Substitutions in a minibinder against a recombinase family protein

The target is a bacterial recombinase family protein, or possibly one domain of it.

Target sequence: MARKSRKHPELTIPVSKDTVGYIRLSVLNRDPHGSVENQRLMIEEWGRQHQTPIMRYYIDNGFSGKRFDRPAFQEMLRDIEKSKIDCVVVKDLSRLGRDYITVGYYLEMFFPSKNVQFVSINDQFDTTDGITNRDKS

Starting sequence of the 75-residue binder: MASLLSDPEDQRRALIAAAEFFRELRKLQPPGPNLTPEEMLRILRRFAGRNFSPEFVKEFEEQLIRFLKWLAERQ

A model of the two together, with the target as the first chain:
Amino acid sequence: MARKSRKHPELTIPVSKDTVGYIRLSVLNRDPHGSVENQRLMIEEWGRQHQTPIMRYYIDNGFSGKRFDRPAFQEMLRDIEKSKIDCVVVKDLSRLGRDYITVGYYLEMFFPSKNVQFVSINDQFDTTDGITNRDKS
Amino acid sequence: MASLLSDPEDQRRALIAAAEFFRELRKLQPPGPNLTPEEMLRILRRFAGRNFSPEFVKEFEEQLIRFLKWLAERQ
């Protein structure tokens, strides 16, 4: 239902972006209040505020931010390669990882090269807004 | 020293430096492959040097080299 816009023949309805959430929890424990459920609720609320339903969640529960061979992260990358994802949303930048070189690579090389928008809710970071504004300067 | 970034603000600064480095690298289209190691180092020092110690810059370079090697091995 939400993905159907057949009533409007022109582009007066915003084109929906295939938007996914990425969630990661470390191996130390599974605190329910700071864990998968909290991250999901935050991403879900972001989606409501932006009229952008979250189509899927990729969840790596119990995986270190130092490694990137996490199963759900790798599946998300494969779906990006297949052009199935237009936007990735996370709670904060640390969900992507702790290796700042590798995170920076994904943010500024990989995602832009695949035309994938990236949003970090707690950092108020949106590659579309930040990149566009700074590039015009 | 940089590998012990437990302070969230220091982690954020390191992330910003890395992101800015890759953004500059992307602007040098198309030739990421055309950059010499010396040019990569020069670009890195330009973005990290104002707010980072020489030790941090050296650590950043070492981690960048390891990352590029890891990336090439996966391909």
């Amino acid at each position: 239902m939400a993905r159907k816009s057949r009533k409007h023949p022109e582009l007066t309805i915003p084109v929906s972006k295939d938007t996914v959430g990425y969630i990661r929890l470390s191996v130390l424990n599974r605190d329910p209040h700071g864990s998968v459920e909290n991250q999901r609720l935050m991403i879900e609320e972001w989606g409501r505020q932006h009229q952008t339903p979250i189509m899927r969640y990729y969840i790596d529960n119990g995986f270190s931010g130092k490694r990137f061979d996490r199963p759900a992260f790798q599946e998300m990358l494969r779906d990006i390669e297949k052009s199935k994802i237009d936007c990735v949303v996370v709670k904060d930048l640390s969900r992507l990882g702790r290796d700042y070189i590798t995170v920076g690579y994904y943010l500024e090389m990989f995602f832009p090269s695949k035309n994938v928008q990236f949003v970090s809710i707690n950092d108020q970071f949106d590659t579309t807004d930040g990149i566009t504004n700074r590039d015009k300067s | 020293m940089a590998s012990l970034l437990s302070d969230p603000e220091d982690q954020r600064r390191a992330l910003i430096a890395a992101a800015e480095f890759f953004r500059e690298l992307r602007k040098l289209q198309p030739p990421g492959p055309n950059l010499t190691p010396e040019e990569m180092l020069r670009i890195l020092r330009r973005f990290a040097g104002r707010n980072f110690s020489p030790e941090f810059v050296k650590e950043f370079e070492e981690q960048l080299i390891r990352f590029l090697k890891w990336l090439a091995e996966r391909q």

All structures and binding effects described here are computed predictions, not measurements.

Trial 1. How does E59F alter the way the starting binder recognises the target? Result: Predicted recognition worsens sharply. Binder Glu59, in helix 3, only grazes target Tyr100, yet with phenylalanine there the complex cannot be modelled reliably. So marginal a contact does not explain the loss. The starting design remains the incumbent, the best so far.

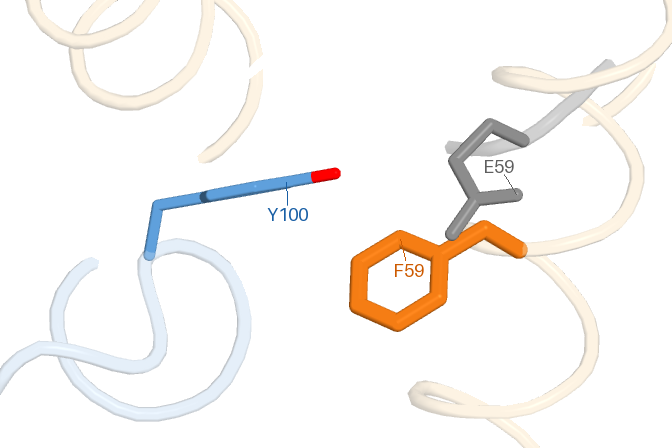
E59F beside target Tyr100, with the old side chain gray, the new one orange and target residues blue. These views use one predicted model apiece and draw its polar contacts as dashes; the text counts only contacts that most of the models share.

Trial 2. Imagine a binder that differs from the incumbent only by L15I. How would its affinity compare? Result: Predicted affinity is higher, and L15I is carried forward. Like the leucine before it, Ile15 in helix 1 rests against target Leu93, Tyr100 and Val103. Elsewhere, binder Ala19 gains contact with target Leu107, and binder Leu64 with target Ile101. The branch nearer the backbone may seat the helix more snugly on this hydrophobic patch.

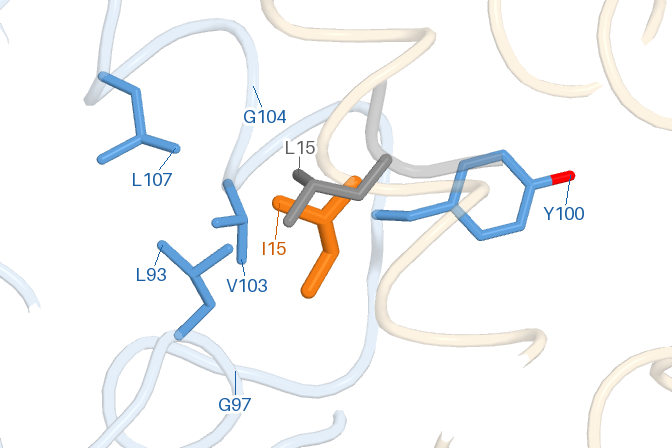
L15I among target Leu93, Tyr100, Val103 and Leu107.

Trial 3. Is the L5F/A19V variant better, worse or tied? Result: Worse in the prediction, so the incumbent stays. Binder loop position 5 touches target Tyr100 with either side chain, and Val19 in helix 1 adds target Glu108 to its contact with Leu107. However, binder Arg26, Phe56 and Leu64 lose their packing against target Pro112, Tyr100 and Ile101, respectively. The added bulk may unsettle the fit, but neither substitution is tested alone.

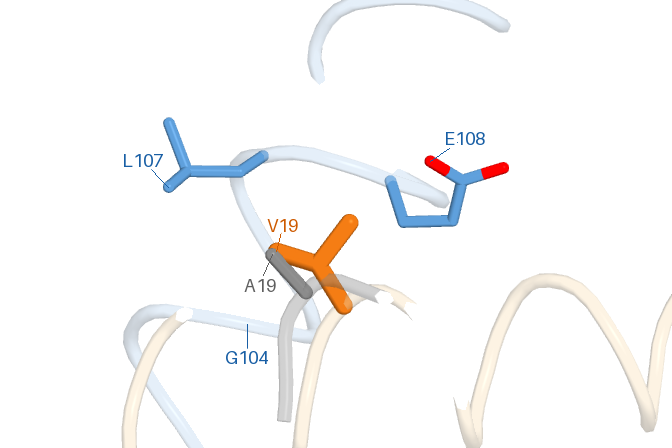
A19V near target Gly104, Leu107 and Glu108.

Trial 4. Evaluate L5F/R26K/L28R: better binder, worse binder or equivalent? Result: A much worse predicted binder, with no dependable binding arrangement, and it is discarded. In the incumbent, Leu5 touches target Tyr100 and Leu28 has no lasting partner. Binder Arg26, in helix 1, bonds to both the side chain and backbone of target Glu108 and lies against Met109 and Pro112. Lysine keeps the positive charge, so the cause is unclear, although L5F is common to this loss and the previous one.

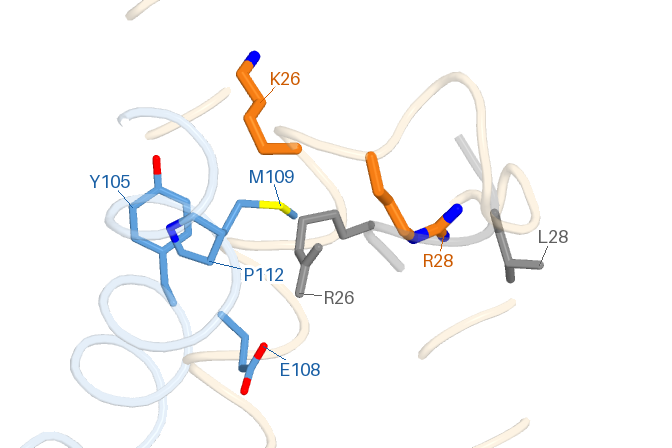
R26K and L28R, overlaid on the earlier design's pose, with target Tyr105, Glu108, Met109 and Pro112.

Trial 5. What does Q29E/F60L/L71K do to recognition of the target? Result: Predicted recognition improves, and all three substitutions enter the incumbent. Binder loop position 29 has no stable contact before or after. In helix 3, Leu60 preserves the phenylalanine's contacts with target Tyr100 and Ile101, while Lys71 keeps the leucine's packing on target Tyr105 and adds a hydrogen bond to it. Lysine suits a tyrosine, offering a hydrocarbon stem for the ring and an amine for the hydroxyl. Binder Gln63 also gains contact with target Asp99 and a hydrogen bond to the Tyr100 backbone, though binder Arg26 loses its backbone bond to target Glu108. No single substitution can take the credit.

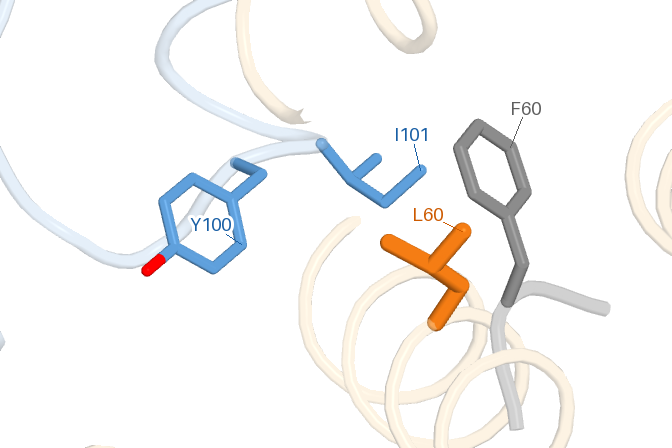
F60L next to target Tyr100 and Ile101.

Trial 6. Suppose F67L is the only change to the incumbent. How would affinity compare? Result: Predicted affinity is far lower, and phenylalanine stays. Binder Phe67, in helix 3, spans target Ile101, Thr102 and Tyr105, whereas the leucine variant finds no convincing placement. Hydrophobicity alone seems insufficient: this surface probably needs the reach and flat face of a ring.

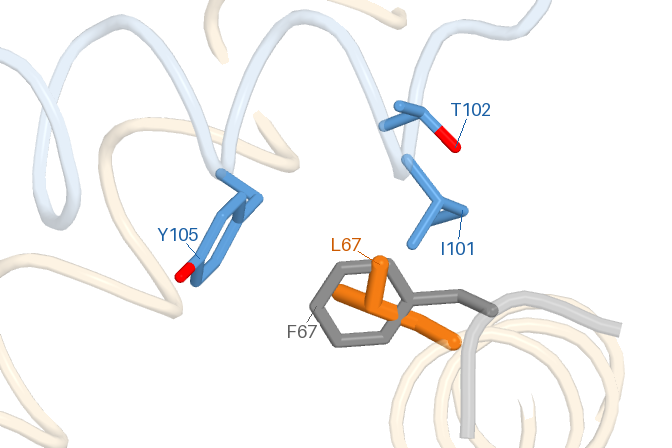
F67L facing target Ile101, Thr102 and Tyr105.

Trial 7. Would you tag Q11M/Q63F as better, worse or a tie? Result: Far worse by prediction, so neither substitution is kept. Binder Gln11, in helix 1, merely brushes target Ser94 and Tyr100, while methionine lies against Arg98 and Tyr100. Binder Gln63, in helix 3, hydrogen-bonds to the backbone of target Tyr100 and Ile101. Phenylalanine cannot make those bonds and instead contacts target Ile101, Thr102 and Tyr105. The binder shifts, and its Leu60 and Leu64 part from target Tyr100 and Ile101, respectively. Losing a polar anchor plausibly outweighs the new packing.

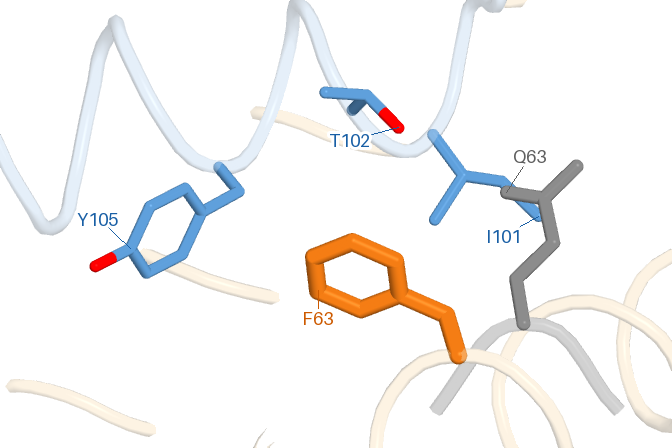
Q63F with target Ile101, Thr102 and Tyr105, the old binder overlaid on the new pose.

Trial 8. Does R12D/A19E give a better, worse or equivalent binder? Result: A far worse binder is predicted, with no trustworthy model of the complex, and the incumbent stands. Both positions lie in helix 1. Binder Arg12 forms a salt bridge with target Asp123, which aspartate would turn into repulsion. Binder Ala19 sits lightly against target Gly104, Leu107, Glu108 and Ile131, a largely nonpolar site with an acid of its own. Either new negative charge could be responsible.

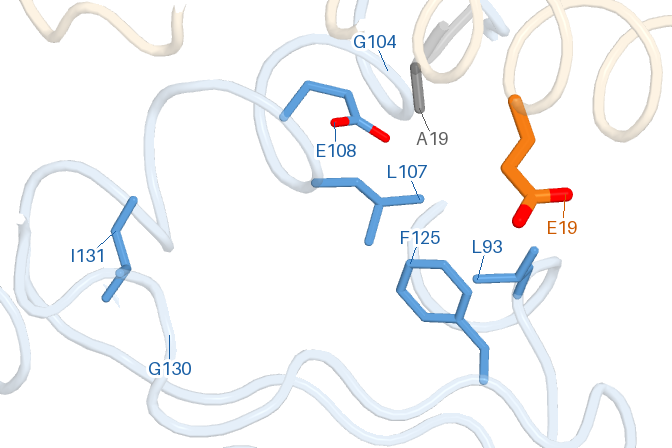
A19E amid target Gly104, Leu107, Glu108 and Ile131.

Trial 9. How does R12N/R23T affect recognition? Result: Predicted recognition deteriorates greatly, leaving the binder's position uncertain, and the variant is dropped. In helix 1 of the incumbent, Arg12 pairs with target Asp123 and Arg23 lies against target Glu108. The short, neutral replacements probably lack the reach and charge to engage these acids, though their effects cannot be separated.

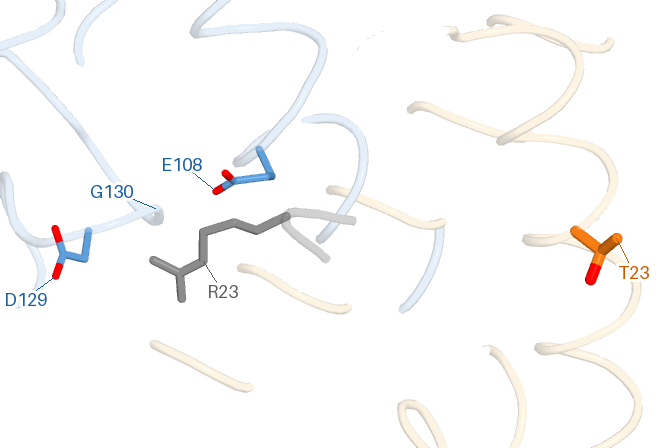
R23T, overlaid on the earlier design's pose, near target Glu108, Asp129 and Gly130.

Trial 10. Picture the incumbent with Q11H/L44P/E59D. Where would its affinity fall? Result: Far below the incumbent's, as modelled, so nothing is carried forward. Binder His11 contacts target Arg98, replacing glutamine's faint touch on Ser94 and Tyr100. Binder Asp59 hydrogen-bonds to target Tyr100, where the glutamate has no regular partner. But Pro44 gives up the leucine's contact with target Ile101, and binder Leu5, Phe22 and Gln63 each lose some packing. Proline lacks a backbone amide hydrogen and may distort helix 2, making it the likeliest cause.

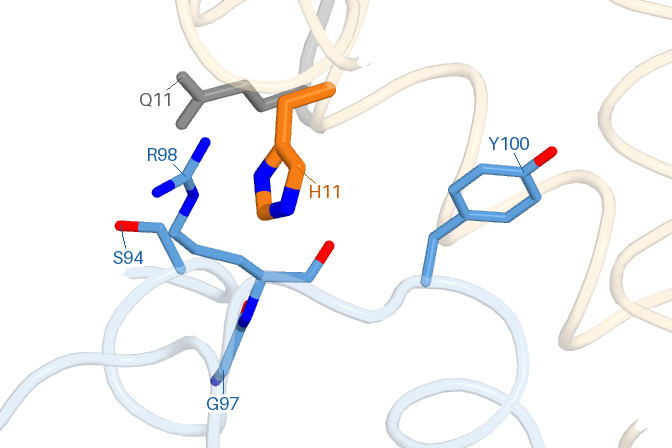
Q11H near target Ser94, Gly97, Arg98 and Tyr100.

Trial 11. Better, worse or tie: which describes I16M/F22L/Q63R? Result: Worse by a wide predicted margin, with no credible docking, and the incumbent holds. In helix 1, binder Ile16 touches target Phe125, and binder Phe22 covers target Ile101, Gly104, Tyr105, Glu108 and Met109. Leucine would probably cover less of that broad patch, and arginine may be too long to reproduce binder Gln63's bonds to the target backbone. The blame cannot be apportioned.

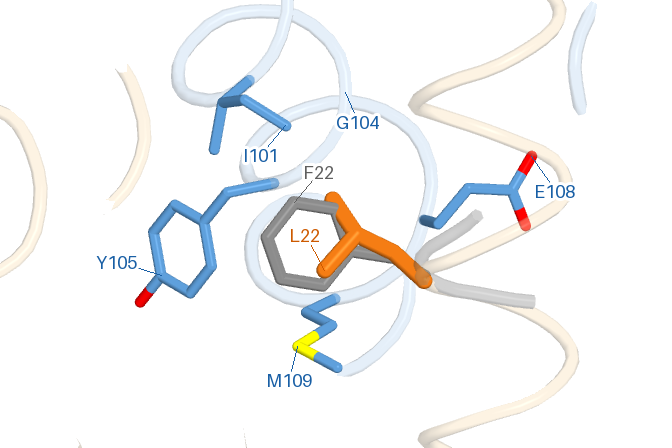
F22L against target Ile101, Gly104, Tyr105, Glu108 and Met109.

Trial 12. Evaluate A19S/Q63K: is the binder better, worse or equivalent? Result: It is predicted to be much worse and is set aside. Binder Ser19 turns alanine's light contacts into a hydrogen bond with target Glu108. Binder Lys63 still touches target Tyr100 and Ile101 but lacks glutamine's bonds to their backbone. Binder Arg66 also loses its salt bridge with target Asp99, and binder Leu64 its contact with target Ile101. Every replacement of Gln63 accompanies a large loss, suggesting that its amide matters, although none is isolated.

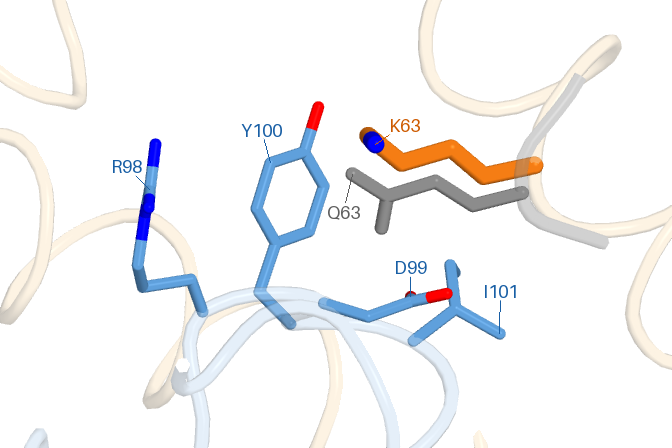
Q63K beside target Arg98, Asp99, Tyr100 and Ile101.

Trial 13. How does S3D alter recognition? Result: Predicted recognition is essentially unchanged, and serine is retained. Neither side chain at this binder loop position holds a contact with the target in this comparison. A close approach between binder Arg66 and target Lys66, both positive, disappears without evident benefit.

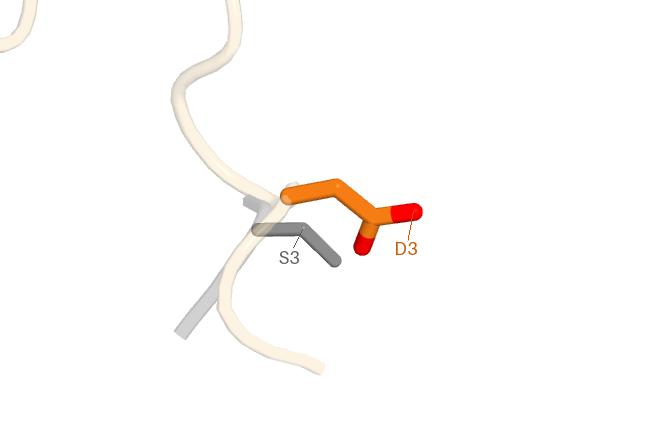
S3D, with no target residue near enough to be drawn.

Trial 14. Imagine the incumbent altered only by I15Y/A19V. How would its affinity compare? Result: Predicted affinity is higher, and the pair is carried forward. Binder Tyr15 keeps isoleucine's contacts with target Leu93, Tyr100 and Val103 and adds a hydrogen bond to the backbone of target Gly97. Its ring seems to suit the hydrophobic patch while its hydroxyl can reach the adjoining loop. Binder Val19 settles against target Leu107 and Glu108, which alanine only skims. Since A19V also appears in the loss of trial 3, its value may depend on context.

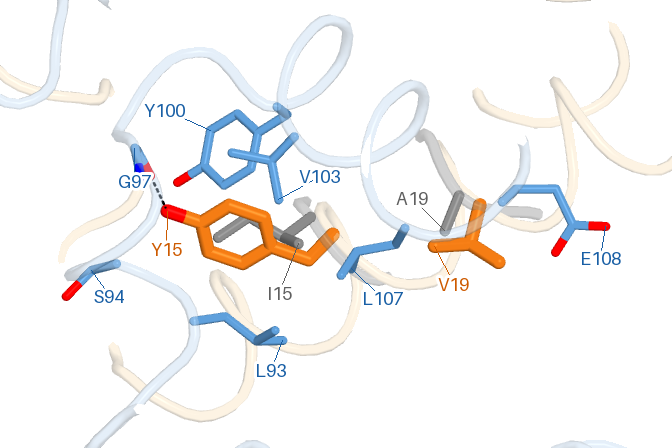
I15Y and A19V with target Leu93, Gly97, Tyr100, Val103, Leu107 and Glu108.

Trial 15. Is Q11V better, worse or a tie? Result: A predicted tie, so glutamine stays. Both side chains at binder position 11 only graze target Tyr100, which suggests that this site contributes little.

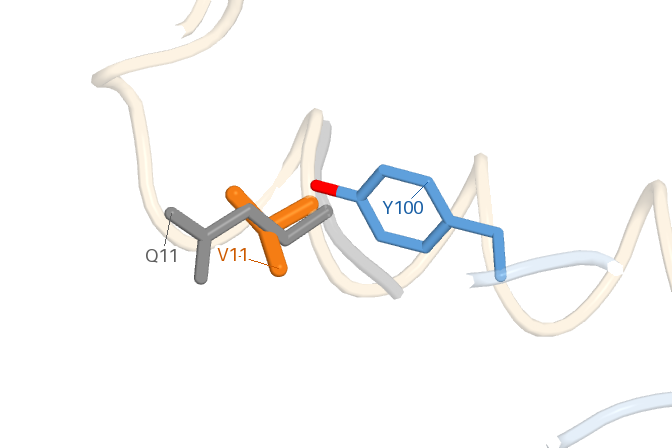
Q11V near target Tyr100.

Trial 16. Does I16V/R26S make a better binder, a worse one or an equivalent one? Result: Roughly equivalent in the prediction, and the incumbent is kept. Binder Val16 loses isoleucine's contact with target Phe125. Binder Ser26 gives up arginine's salt bridge with target Glu108 and scarcely reaches Met109. These contacts appear dispensable here, perhaps because binder Arg23 also pairs with target Glu108.

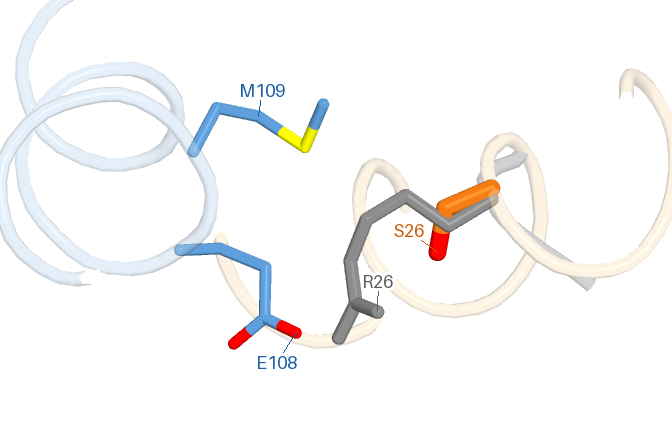
R26S near target Glu108 and Met109.

Trial 17. How does R23E/L64Y/F67V change recognition? Result: Predicted recognition worsens severely, no reliable complex emerges, and the variant is rejected. Binder Arg23 forms a salt bridge with target Glu108, which glutamate would repel, even if it suits nearby target Arg134 better. In helix 3, tyrosine may crowd the site where binder Leu64 meets target Ile101. Valine removes the binder's Phe67 ring from target Ile101 and Tyr105, and trial 6 suggests that this alone could suffice.

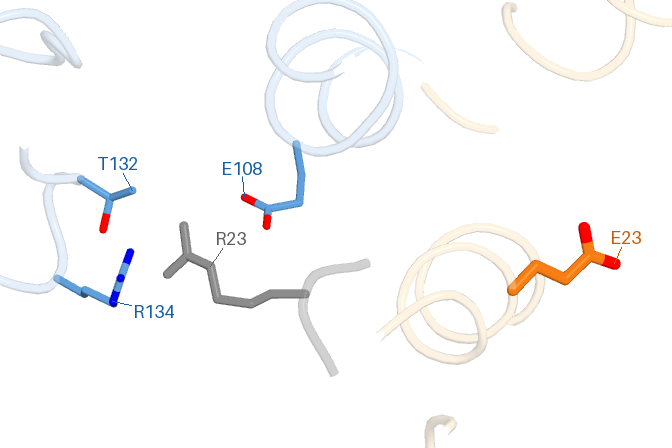
R23E, overlaid on the earlier design's pose, with target Glu108, Thr132 and Arg134.

The best design overall comes from trial 14 and carries L15Y/A19V/Q29E/F60L/L71K relative to the start. It is predicted to bind far better than the starting design, and its interface is modelled with confidence.

Final sequence: MASLLSDPEDQRRAYIAAVEFFRELRKLEPPGPNLTPEEMLRILRRFAGRNFSPEFVKELEEQLIRFLKWKAERQ

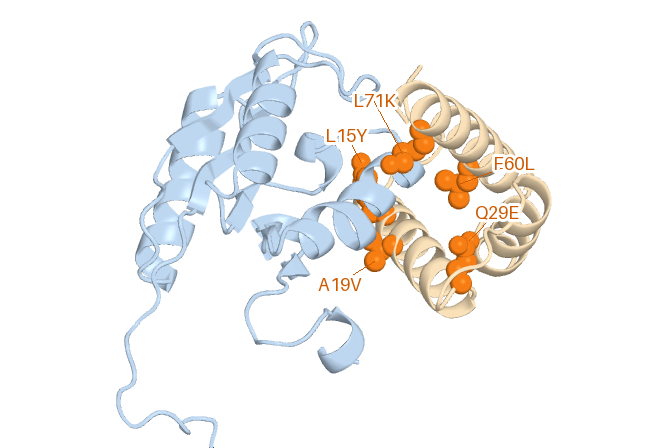
The whole final complex, with the target pale blue, the binder pale orange and side chains that differ from the start as orange spheres.

The predictions favor a binder that covers the target's helical face from Tyr100 to Met109, together with Leu93, using hydrophobic side chains from helices 1 and 3. They favor aromatic rings at binder position 67, where the evidence is direct, and probably at 22. Position 15 suits a hydrophobic residue, with tyrosine also able to bond to the target backbone. Alanine or valine fits at 19, and leucine at 44, 60 and 64.

Around that core, the predictions favor Gln63 for the backbone of target Tyr100 and Ile101, Lys71 for target Tyr105, and Arg12 and Arg23 for target Asp123 and Glu108, although these preferences rest on combined substitutions. Binder positions 3, 11, 16 and 26 tolerate at least some change. The changes to avoid are shrinking the aromatic anchors, replacing Gln63, putting acids opposite the target's acids, and introducing proline into helix 2 or phenylalanine at 59 and possibly 5.